Designing a nanobody against a MarR family regulator

Our target is a MarR family transcriptional regulator from Pseudomonadota.

Target sequence: MTTQNEKTELLQLADFLPYRLATLANRISYAIAEAYSSRFHLTIPAWRVMAVLGLEDNLTAADLVSRTAMDKVAISRAVSSLLDMECIHRELDEDDRRRALLTLTPKGRDIYQRIIPLARCYEQDLLNQLSDEEQQALKQITNKLQKRVNQWERNNVNPATLNKE

Starting nanobody, numbered sequentially along the chain: QVQLQESGGGLVQAGGSLRLSCAASGRTFDIRDIGWFRQAPGTEREFVAAIYIKSGVLYYADSVKGRFTISIDKAKNTVYLQMNSLKPEDTAVYYCAARLRSSGPGSKVYWGQGTQVTVSS

Predicted structure:
Amino acid sequence: MTTQNEKTELLQLADFLPYRLATLANRISYAIAEAYSSRFHLTIPAWRVMAVLGLEDNLTAADLVSRTAMDKVAISRAVSSLLDMECIHRELDEDDRRRALLTLTPKGRDIYQRIIPLARCYEQDLLNQLSDEEQQALKQITNKLQKRVNQWERNNVNPATLNKE
Amino acid sequence: QVQLQESGGGLVQAGGSLRLSCAASGRTFDIRDIGWFRQAPGTEREFVAAIYIKSGVLYYADSVKGRFTISIDKAKNTVYLQMNSLKPEDTAVYYCAARLRSSGPGSKVYWGQGTQVTVSS
């Protein structure tokens, strides 16, 4: 028996906040997708691209990668699918013909508007499980965590090296 | 700052044709896309057809493909919807709608007053 000689460290995923948040978000996304995917023939990435374009028009594919925090391949596939479905329109930028700008078509905006109330129903059901105090705390907590994650990206803060001095 | 005026609606027999016009005025040089929506009583407004001015690319709802044709006369700032092989389910108020190139995603859609199309069986 070698267990008494060495202890193998395990990452207990059920207690690991990044895993808990990722799985919760994924499960919510899958649930909302049940309401729209078969009806409108949209994948989760395609819906996320449409949701970003519903808020902000004339974006490049690189802008979509940034706004969604999704990888380039997933964005490229989603954009291609939405173009084939005529849900988005692509035109060259007047000021820079190497930039392709994306916008929702009238068809795409119609679908977007029909999905919004479905997505809001799921969000409202989740929030109804929380007291007003819990909803307020959740907002504050997520804002704090987001600010720290932003610092990792913008200010070159590397938690793995902070305590080595 | 775009105004849209529809005309050409009316009563027509099933199988017939009708041509709608939408005259645009004001800051027409900024229009990115312009087209048609329709709304029947008790239903949500639905997309019919649109044209993107710069590229000339056309978009149609599946329910009207092959029967309706959108076109534009840029000199007159007028968009047309030629509706052929009309069916009773095409009965609706038809609205002209435009969006500007400088507008963001929550930007204003400019709507006309609408023109009634009634297709009798």
């Amino acid at each position: 028996m070698t267990t008494q000689n060495e202890k193998t460290e395990l990452l207990q995923l059920a207690d690991f906040l990044p895993y808990r948040l990722a799985t919760l978000a994924n499960r919510i996304s899958y649930a909302i997708a049940e309401a729209y995917s078969s009806r409108f023939h949209l994948t989760i990435p395609a819906w996320r691209v449409m949701a970003v374009l519903g808020l902000e028009d004339n974006l490049t594919a690189a802008d979509l990668v940034s706004r969604t925090a999704m990888d380039k391949v997933a964005i490229s596939r989603a954009v291609s699918s939405l173009l084939d479905m005529e849900c988005i329109h692509r035109e060259l930028d007047e000021d820079d013909r190497r930039r392709a700008l994306l916008t929702l078509t009238p068809k795409g905006r119609d679908i977007y508007q029909r999905i919004i109330p479905l997505a809001r129903c799921y969000e409202q059901d989740l929030l109804n499980q929380l007291s007003d105090e819990e909803q307020q705390a959740l907002k504050q907590i997520t804002n704090k965590l987001q600010k720290r994650v932003n610092q990792w990206e913008r200010n070159n803060v590397n938690p793995a090296t902070l305590n080595k001095e | 700052q775009v105004q849209l005026q529809e005309s050409g609606g009316g009563l027509v027999q099933a199988g017939g044709s009708l041509r709608l016009s939408c005259a645009a005025s004001g800051r027409t040089f900024d229009i990115r896309d312009i087209g048609w929506f329709r709304q029947a009583p008790g239903t949500e407004r639905e997309f019919v057809a649109a044209i993107y001015i710069k590229s000339g690319v056309l978009y149609y709802a599946d329910s009207v493909k092959g029967r309706f044709t959108i076109s534009i006369d840029k000199a007159k700032n007028t968009v047309y919807l030629q509706m052929n092989s009309l069916k009773p389910e095409d009965t609706a108020v038809y609205y002209c709608a435009a969006r500007l190139r400088s507008s963001g995603p929550g930007s204003k859609v400019y709507w006309g007053q609408g023109t009634q199309v009634t297709v009798s069986s």

All structures here are computed, and each effect on binding is a judgment drawn from a predicted interface, not a measurement.

We begin with two mutations in the nanobody, Tyr52 to Ile in CDR2 and Gly106 to Ile in CDR3. Tyr52 rests against the target's His89 and hydrogen-bonds to its Leu104 backbone, while Gly106 only grazes its Leu55. The pair is predicted to be neutral, so the starting design remains the parent, our best so far. Ile52 leans on the target's Pro106 instead, and Ile106 makes little contact. Gains elsewhere may offset the hydrogen bonds that CDR2 loses.

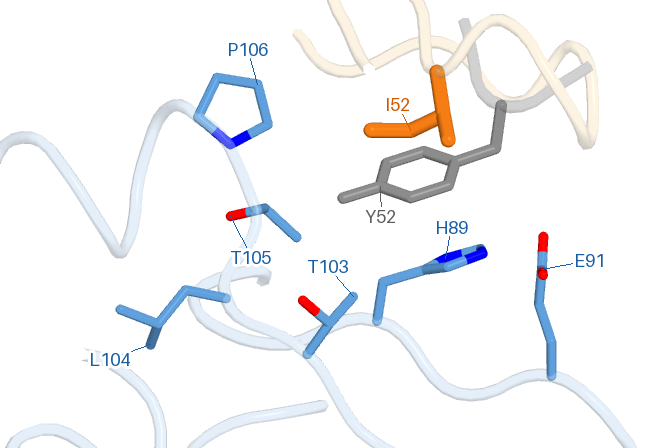
Tyr52 to Ile near the target's His89, Leu104 and Pro106, with the old side chain gray, the new one orange and target residues blue. In every panel, a dashed line is a polar contact in that particular model; the discussion ignores those that don't recur across predictions.

Next is Arg32 to Asp, in CDR1, where the arginine forms a salt bridge with the target's Asp57. The predicted effect is neutral, and we keep the parent. Asp32 finds no lasting partner, but the nanobody's Arg99 takes over the bridge to Asp57, which may be why the charge reversal costs so little.

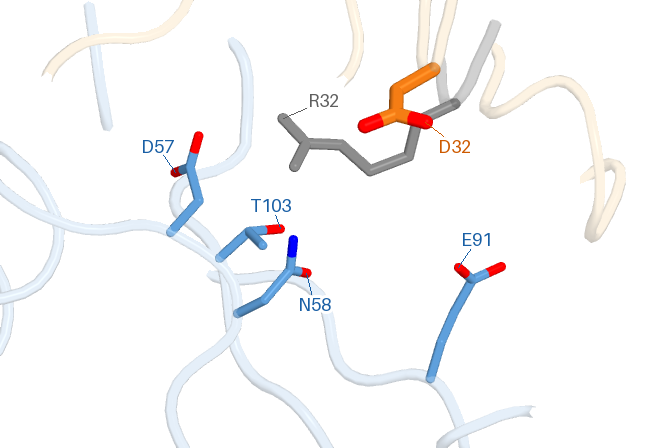
Arg32 to Asp, with the target's Asp57 and Asn58.

Now take Ser55 to Pro, in CDR2. The serine lies against the target's Glu91 and hydrogen-bonds to it through its own backbone. This mutation is predicted to weaken binding severely and is dropped. The nanobody can no longer be placed reliably. Proline lacks an amide hydrogen, but that bond also vanished harmlessly in the first trial, so strain on the loop is perhaps the better explanation.

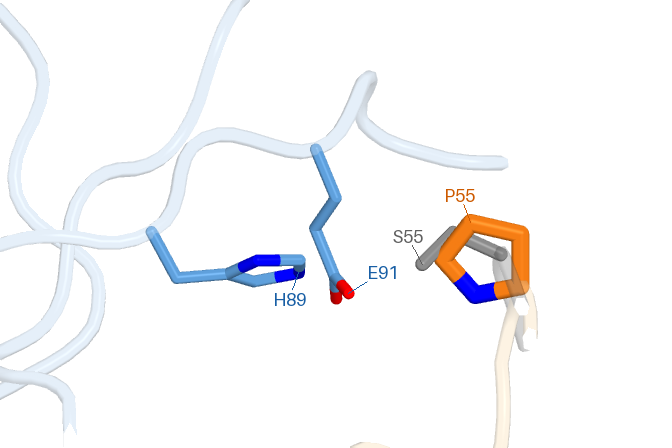
Ser55 to Pro, beside the target's His89 and Glu91.

In CDR3 we try Ser103 to Pro, at a residue that just brushes the target's Asp57 and Asn58. Binding is predicted to be unchanged, and the parent stays. The proline is equally peripheral, although the nanobody's Gly106 gains a backbone hydrogen bond to the target's Leu55. This part of the loop apparently accepts a rigid residue without profiting from it.

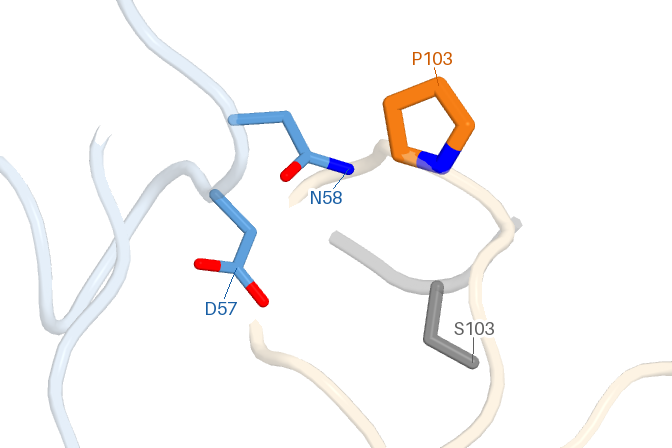
Ser103 to Pro near the target's Asp57 and Asn58, with the old binder laid onto the new pose.

The next trial is Tyr52 to Asn, replacing the ring that meets the target's His89 and the Leu104 backbone. It is predicted to be strongly deleterious, and we discard it. No dependable pose emerges. Since isoleucine was tolerated, albeit alongside another mutation, we can infer that the site wants nonpolar bulk that a small amide cannot supply.

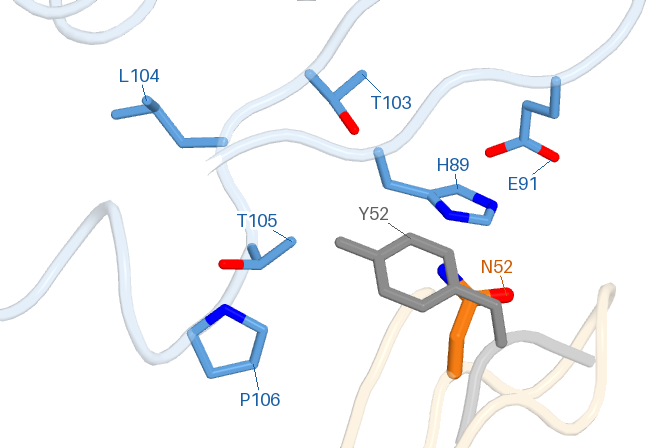
Tyr52 to Asn, with the target's His89, Leu104 and Pro106.

Two residues along comes Lys54 to Asn. The lysine lies against the target's Glu91 and Glu94 and hydrogen-bonds to its Leu92 backbone. The change is predicted to be neutral and is not kept. Asn54 hydrogen-bonds to Glu94, while the nanobody's Ser55 loses its bond to Glu91. A hydrogen-bond donor seems to be enough at this acidic patch, even without a charge.

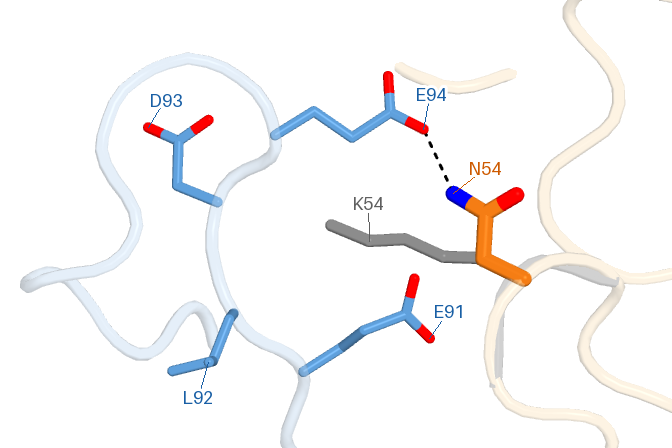
Lys54 to Asn, among the target's Glu91, Leu92 and Glu94.

Now two neighbors change together, Lys54 to Arg and Ser55 to Asp. Both original residues touch the target's Glu91, and the lysine also reaches Leu92 and Glu94. The pair is predicted to strengthen binding and gives us a new parent. Arg54 retains the lysine's contacts and adds a salt bridge to Glu91. Asp55 hydrogen-bonds to the target's His89, though it also puts a negative charge near Glu91. The new bonds plausibly outweigh that repulsion, but this trial cannot divide the credit.

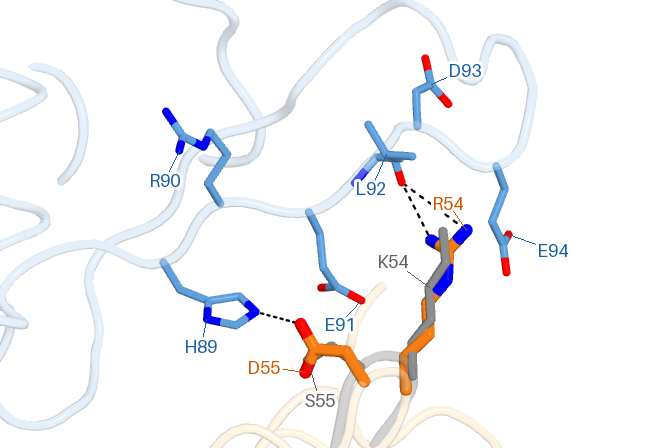
Lys54 to Arg and Ser55 to Asp, along the target's His89 to Glu94.

At the same positions we try Arg54 to Val and Asp55 to Thr, replacing the residues that bond to the target's Glu91, Leu92 and His89. This is predicted to be deleterious, so Arg54 and Asp55 stay. Val54 hardly reaches Glu91, and Thr55 sits against His89 and Glu91 without a hydrogen bond. The lost polar bonds are the likely cost, and a salt bridge from the nanobody's Arg101 to the target's Glu94 does not seem to make it up.

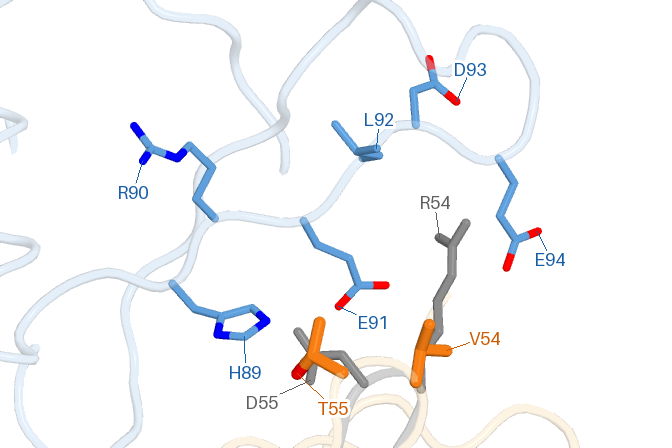
Arg54 to Val and Asp55 to Thr, with the target's His89, Glu91 and Glu94.

Then comes Tyr52 to Phe. In this parent the tyrosine contacts the target's His89 and Pro106 and still hydrogen-bonds to the Leu104 backbone. Removing its hydroxyl is predicted to be beneficial, and we carry Phe52 forward. The ring now nestles among the target's His89, Thr103, Thr105 and Pro106, and the nanobody's Arg32 gains a hydrogen bond to Thr103. Presumably the broader packing is worth more than the hydroxyl's bond.

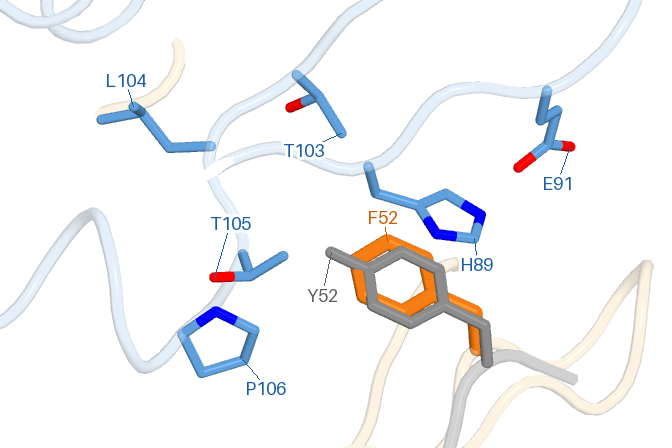
Tyr52 to Phe, with the target's His89 and Thr103 to Pro106.

What about Arg54 to Lys? The arginine now forms salt bridges with both Glu91 and Glu94 of the target. The swap is predicted to be neutral, and the parent keeps Arg54. Lysine lies against Glu91 and recovers the hydrogen bond to the Leu92 backbone. This suggests that Asp55 mattered in the earlier paired gain, although the background has since changed.

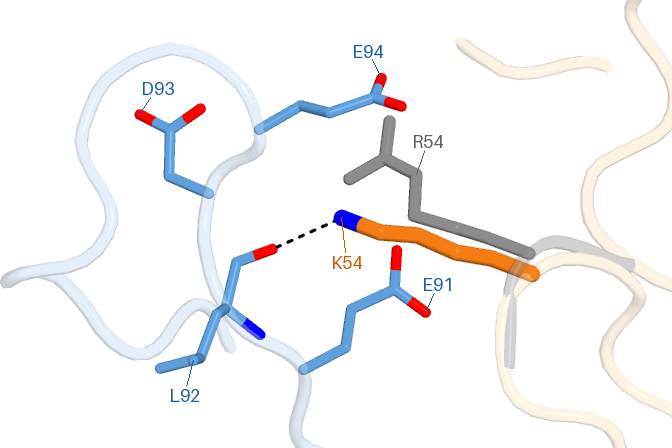
Arg54 to Lys, beside the target's Glu91, Leu92 and Glu94.

We follow with Arg54 to Tyr, again replacing the partner of those two target glutamates. Here binding is predicted to weaken sharply, and the mutation is dropped. There is no trustworthy pose to inspect. Lost charge alone is an unlikely cause, since asparagine was tolerated, so the large, stiff ring may simply fit poorly.

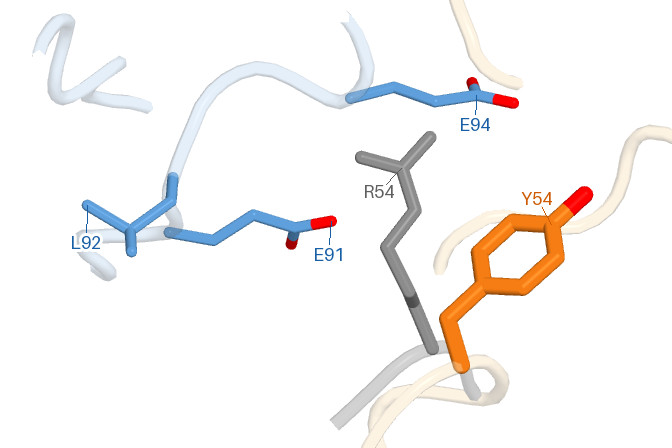
Arg54 to Tyr near the target's Glu91 and Glu94, with the variant laid onto the earlier design's pose.

Further along CDR2 is Val57 to Lys, where the valine rests on the target's His89. The predicted effect is neutral, leaving the parent as it is. Lys57 rests on the same histidine and makes no salt bridge. Its hydrocarbon stem probably does the valine's job.

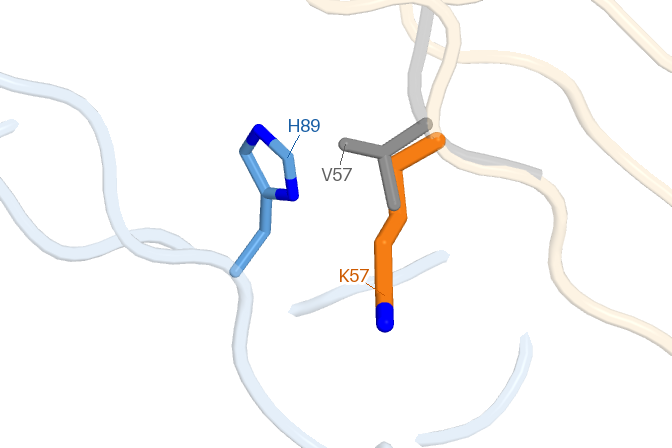
Val57 to Lys, next to the target's His89.

The next trial combines Arg54 to His with Arg99 to Leu. Arg54 bridges the target's Glu91 and Glu94, while Arg99, in CDR3, hydrogen-bonds to the target's Leu104 backbone and sits close to its positively charged Arg109. Together they are predicted to be neutral, and neither is kept. His54 hydrogen-bonds to both glutamates, and Leu99 lies against Arg109. The nanobody's Arg32 inherits both the Leu104 bond and the proximity to Arg109, so the repulsion may only have moved.

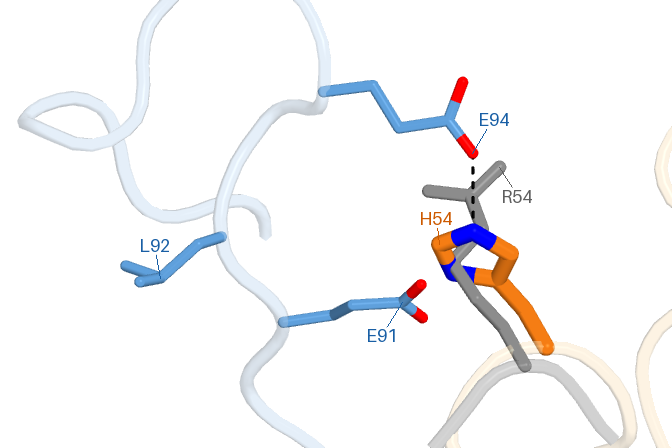
Arg54 to His, with the target's Glu91, Leu92 and Glu94.

Now Arg99 to Tyr, on its own, replaces that same arginine by the target's Leu104 and Arg109. Predicted binding is about the same, and the parent stands. Tyr99 hydrogen-bonds to the target's Asp57 and touches Arg109, which gains a salt bridge with the nanobody's Asp33. That looks favorable, and the contacts do not explain why no benefit follows.

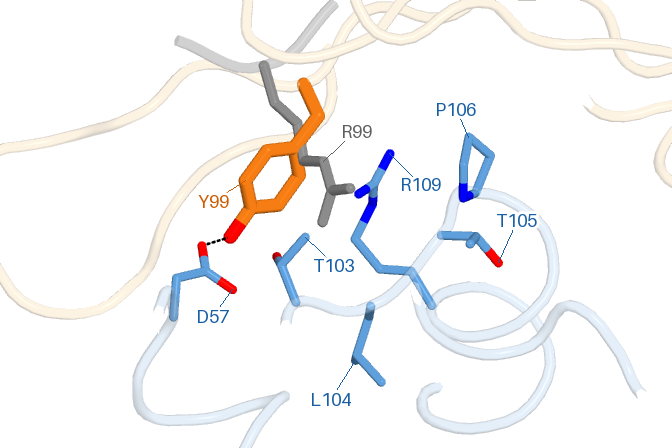
Arg99 to Tyr, with the target's Asp57, Leu104 and Arg109.

We turn to Phe52 to Arg together with Val109 to Tyr. Phe52 sits among the target's His89, Thr103, Thr105 and Pro106, whereas Val109, in CDR3, scarcely meets the target's Arg109. The combination is predicted to be highly deleterious and is set aside. No reliable pose remains. Burying a charge in the ring's place would fit what we saw with asparagine, but Tyr109 could also be responsible.

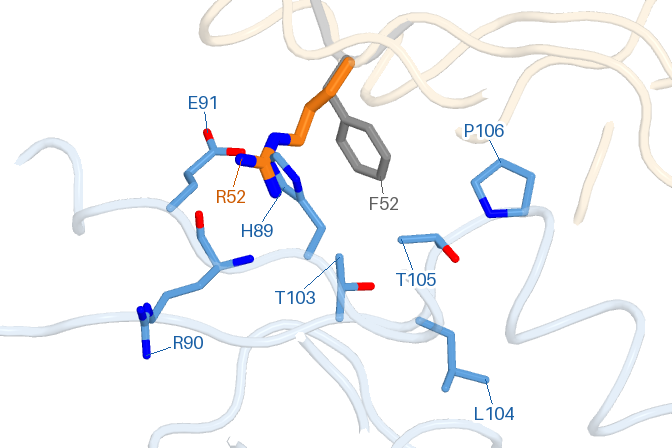
Phe52 to Arg near the target's His89, Thr103 and Pro106, with the variant laid onto the earlier design's pose.

Back in CDR3, consider Gly106 to Pro. The glycine makes only glancing contact with the target's Gly54, Leu55 and Arg109. This mutation is predicted to strengthen binding, and it joins the parent. The proline settles against the target from Gly54 through Asp57, and the backbones of the nanobody's Ser102 and Gly104 gain hydrogen bonds to the target's Asn58 and Asp57, respectively. A compact side chain probably seats the loop better than glycine, or than the bulkier isoleucine we saw in a pair.

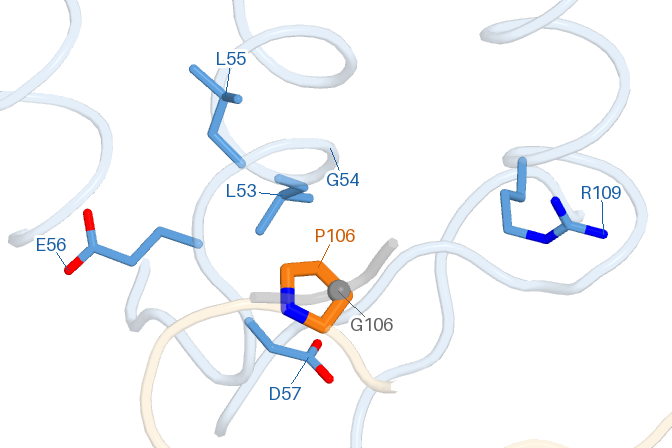
Gly106 to Pro, with the target's Gly54 to Asp57 and Arg109.

We then pair Arg32 to Gln with Pro106 to Ala. Arg32 bonds to the target's Asp57 and Thr103, and the nanobody's Pro106 covers the target's Gly54 through Asp57. The pair is predicted to be neutral, so the parent is retained. Gln32 hydrogen-bonds to the target's Asn58, while Ala106 touches Leu55 and Glu56 and makes a backbone hydrogen bond to Leu55. Proline's rigidity may therefore be dispensable, at least in this combination.

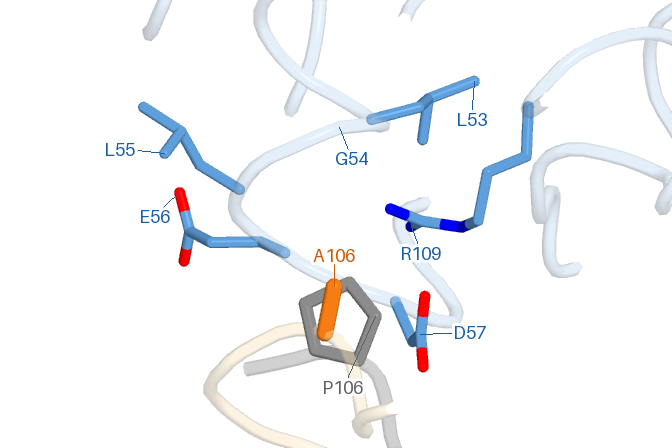
Pro106 to Ala, with the target's Leu55, Glu56 and Asp57.

The best design overall carries Tyr52 to Phe, Lys54 to Arg, Ser55 to Asp and Gly106 to Pro. Its interface is modelled with confidence, and it is predicted to bind much more strongly than the starting nanobody.

Final sequence: QVQLQESGGGLVQAGGSLRLSCAASGRTFDIRDIGWFRQAPGTEREFVAAIFIRDGVLYYADSVKGRFTISIDKAKNTVYLQMNSLKPEDTAVYYCAARLRSSGPPSKVYWGQGTQVTVSS

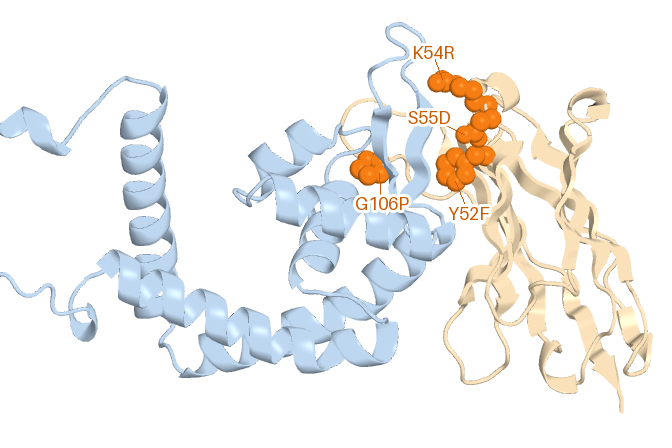
The final complex, with the target pale blue, the nanobody pale orange and side chains that differ from the start as orange spheres.

So what does this target want? The predictions favor a nonpolar side chain at nanobody position 52, with phenylalanine the best tried, against the target's His89, Thr103, Thr105 and Pro106. At nanobody position 54 they favor a hydrogen-bond donor facing the target's Glu91 and Glu94, with arginine and lysine about equal, and next to it an aspartate at 55 that bonds to the target's His89. At nanobody position 106 they favor a compact residue, proline or possibly alanine, against the target's Gly54 to Asp57.

Nanobody positions 32, 57, 99 and 103 look more forgiving. The modelled interface also includes residues that were never varied: the nanobody's Phe37 and Phe47 on the target's Pro106, Tyr59 on its His89, and Glu44 and Lys65 in salt bridges with its Arg114 and Glu86, respectively.

The predictions argue against asparagine, and probably arginine, at nanobody position 52, against tyrosine at 54 and proline at 55, and against giving up the polar bonds of 54 and 55 together.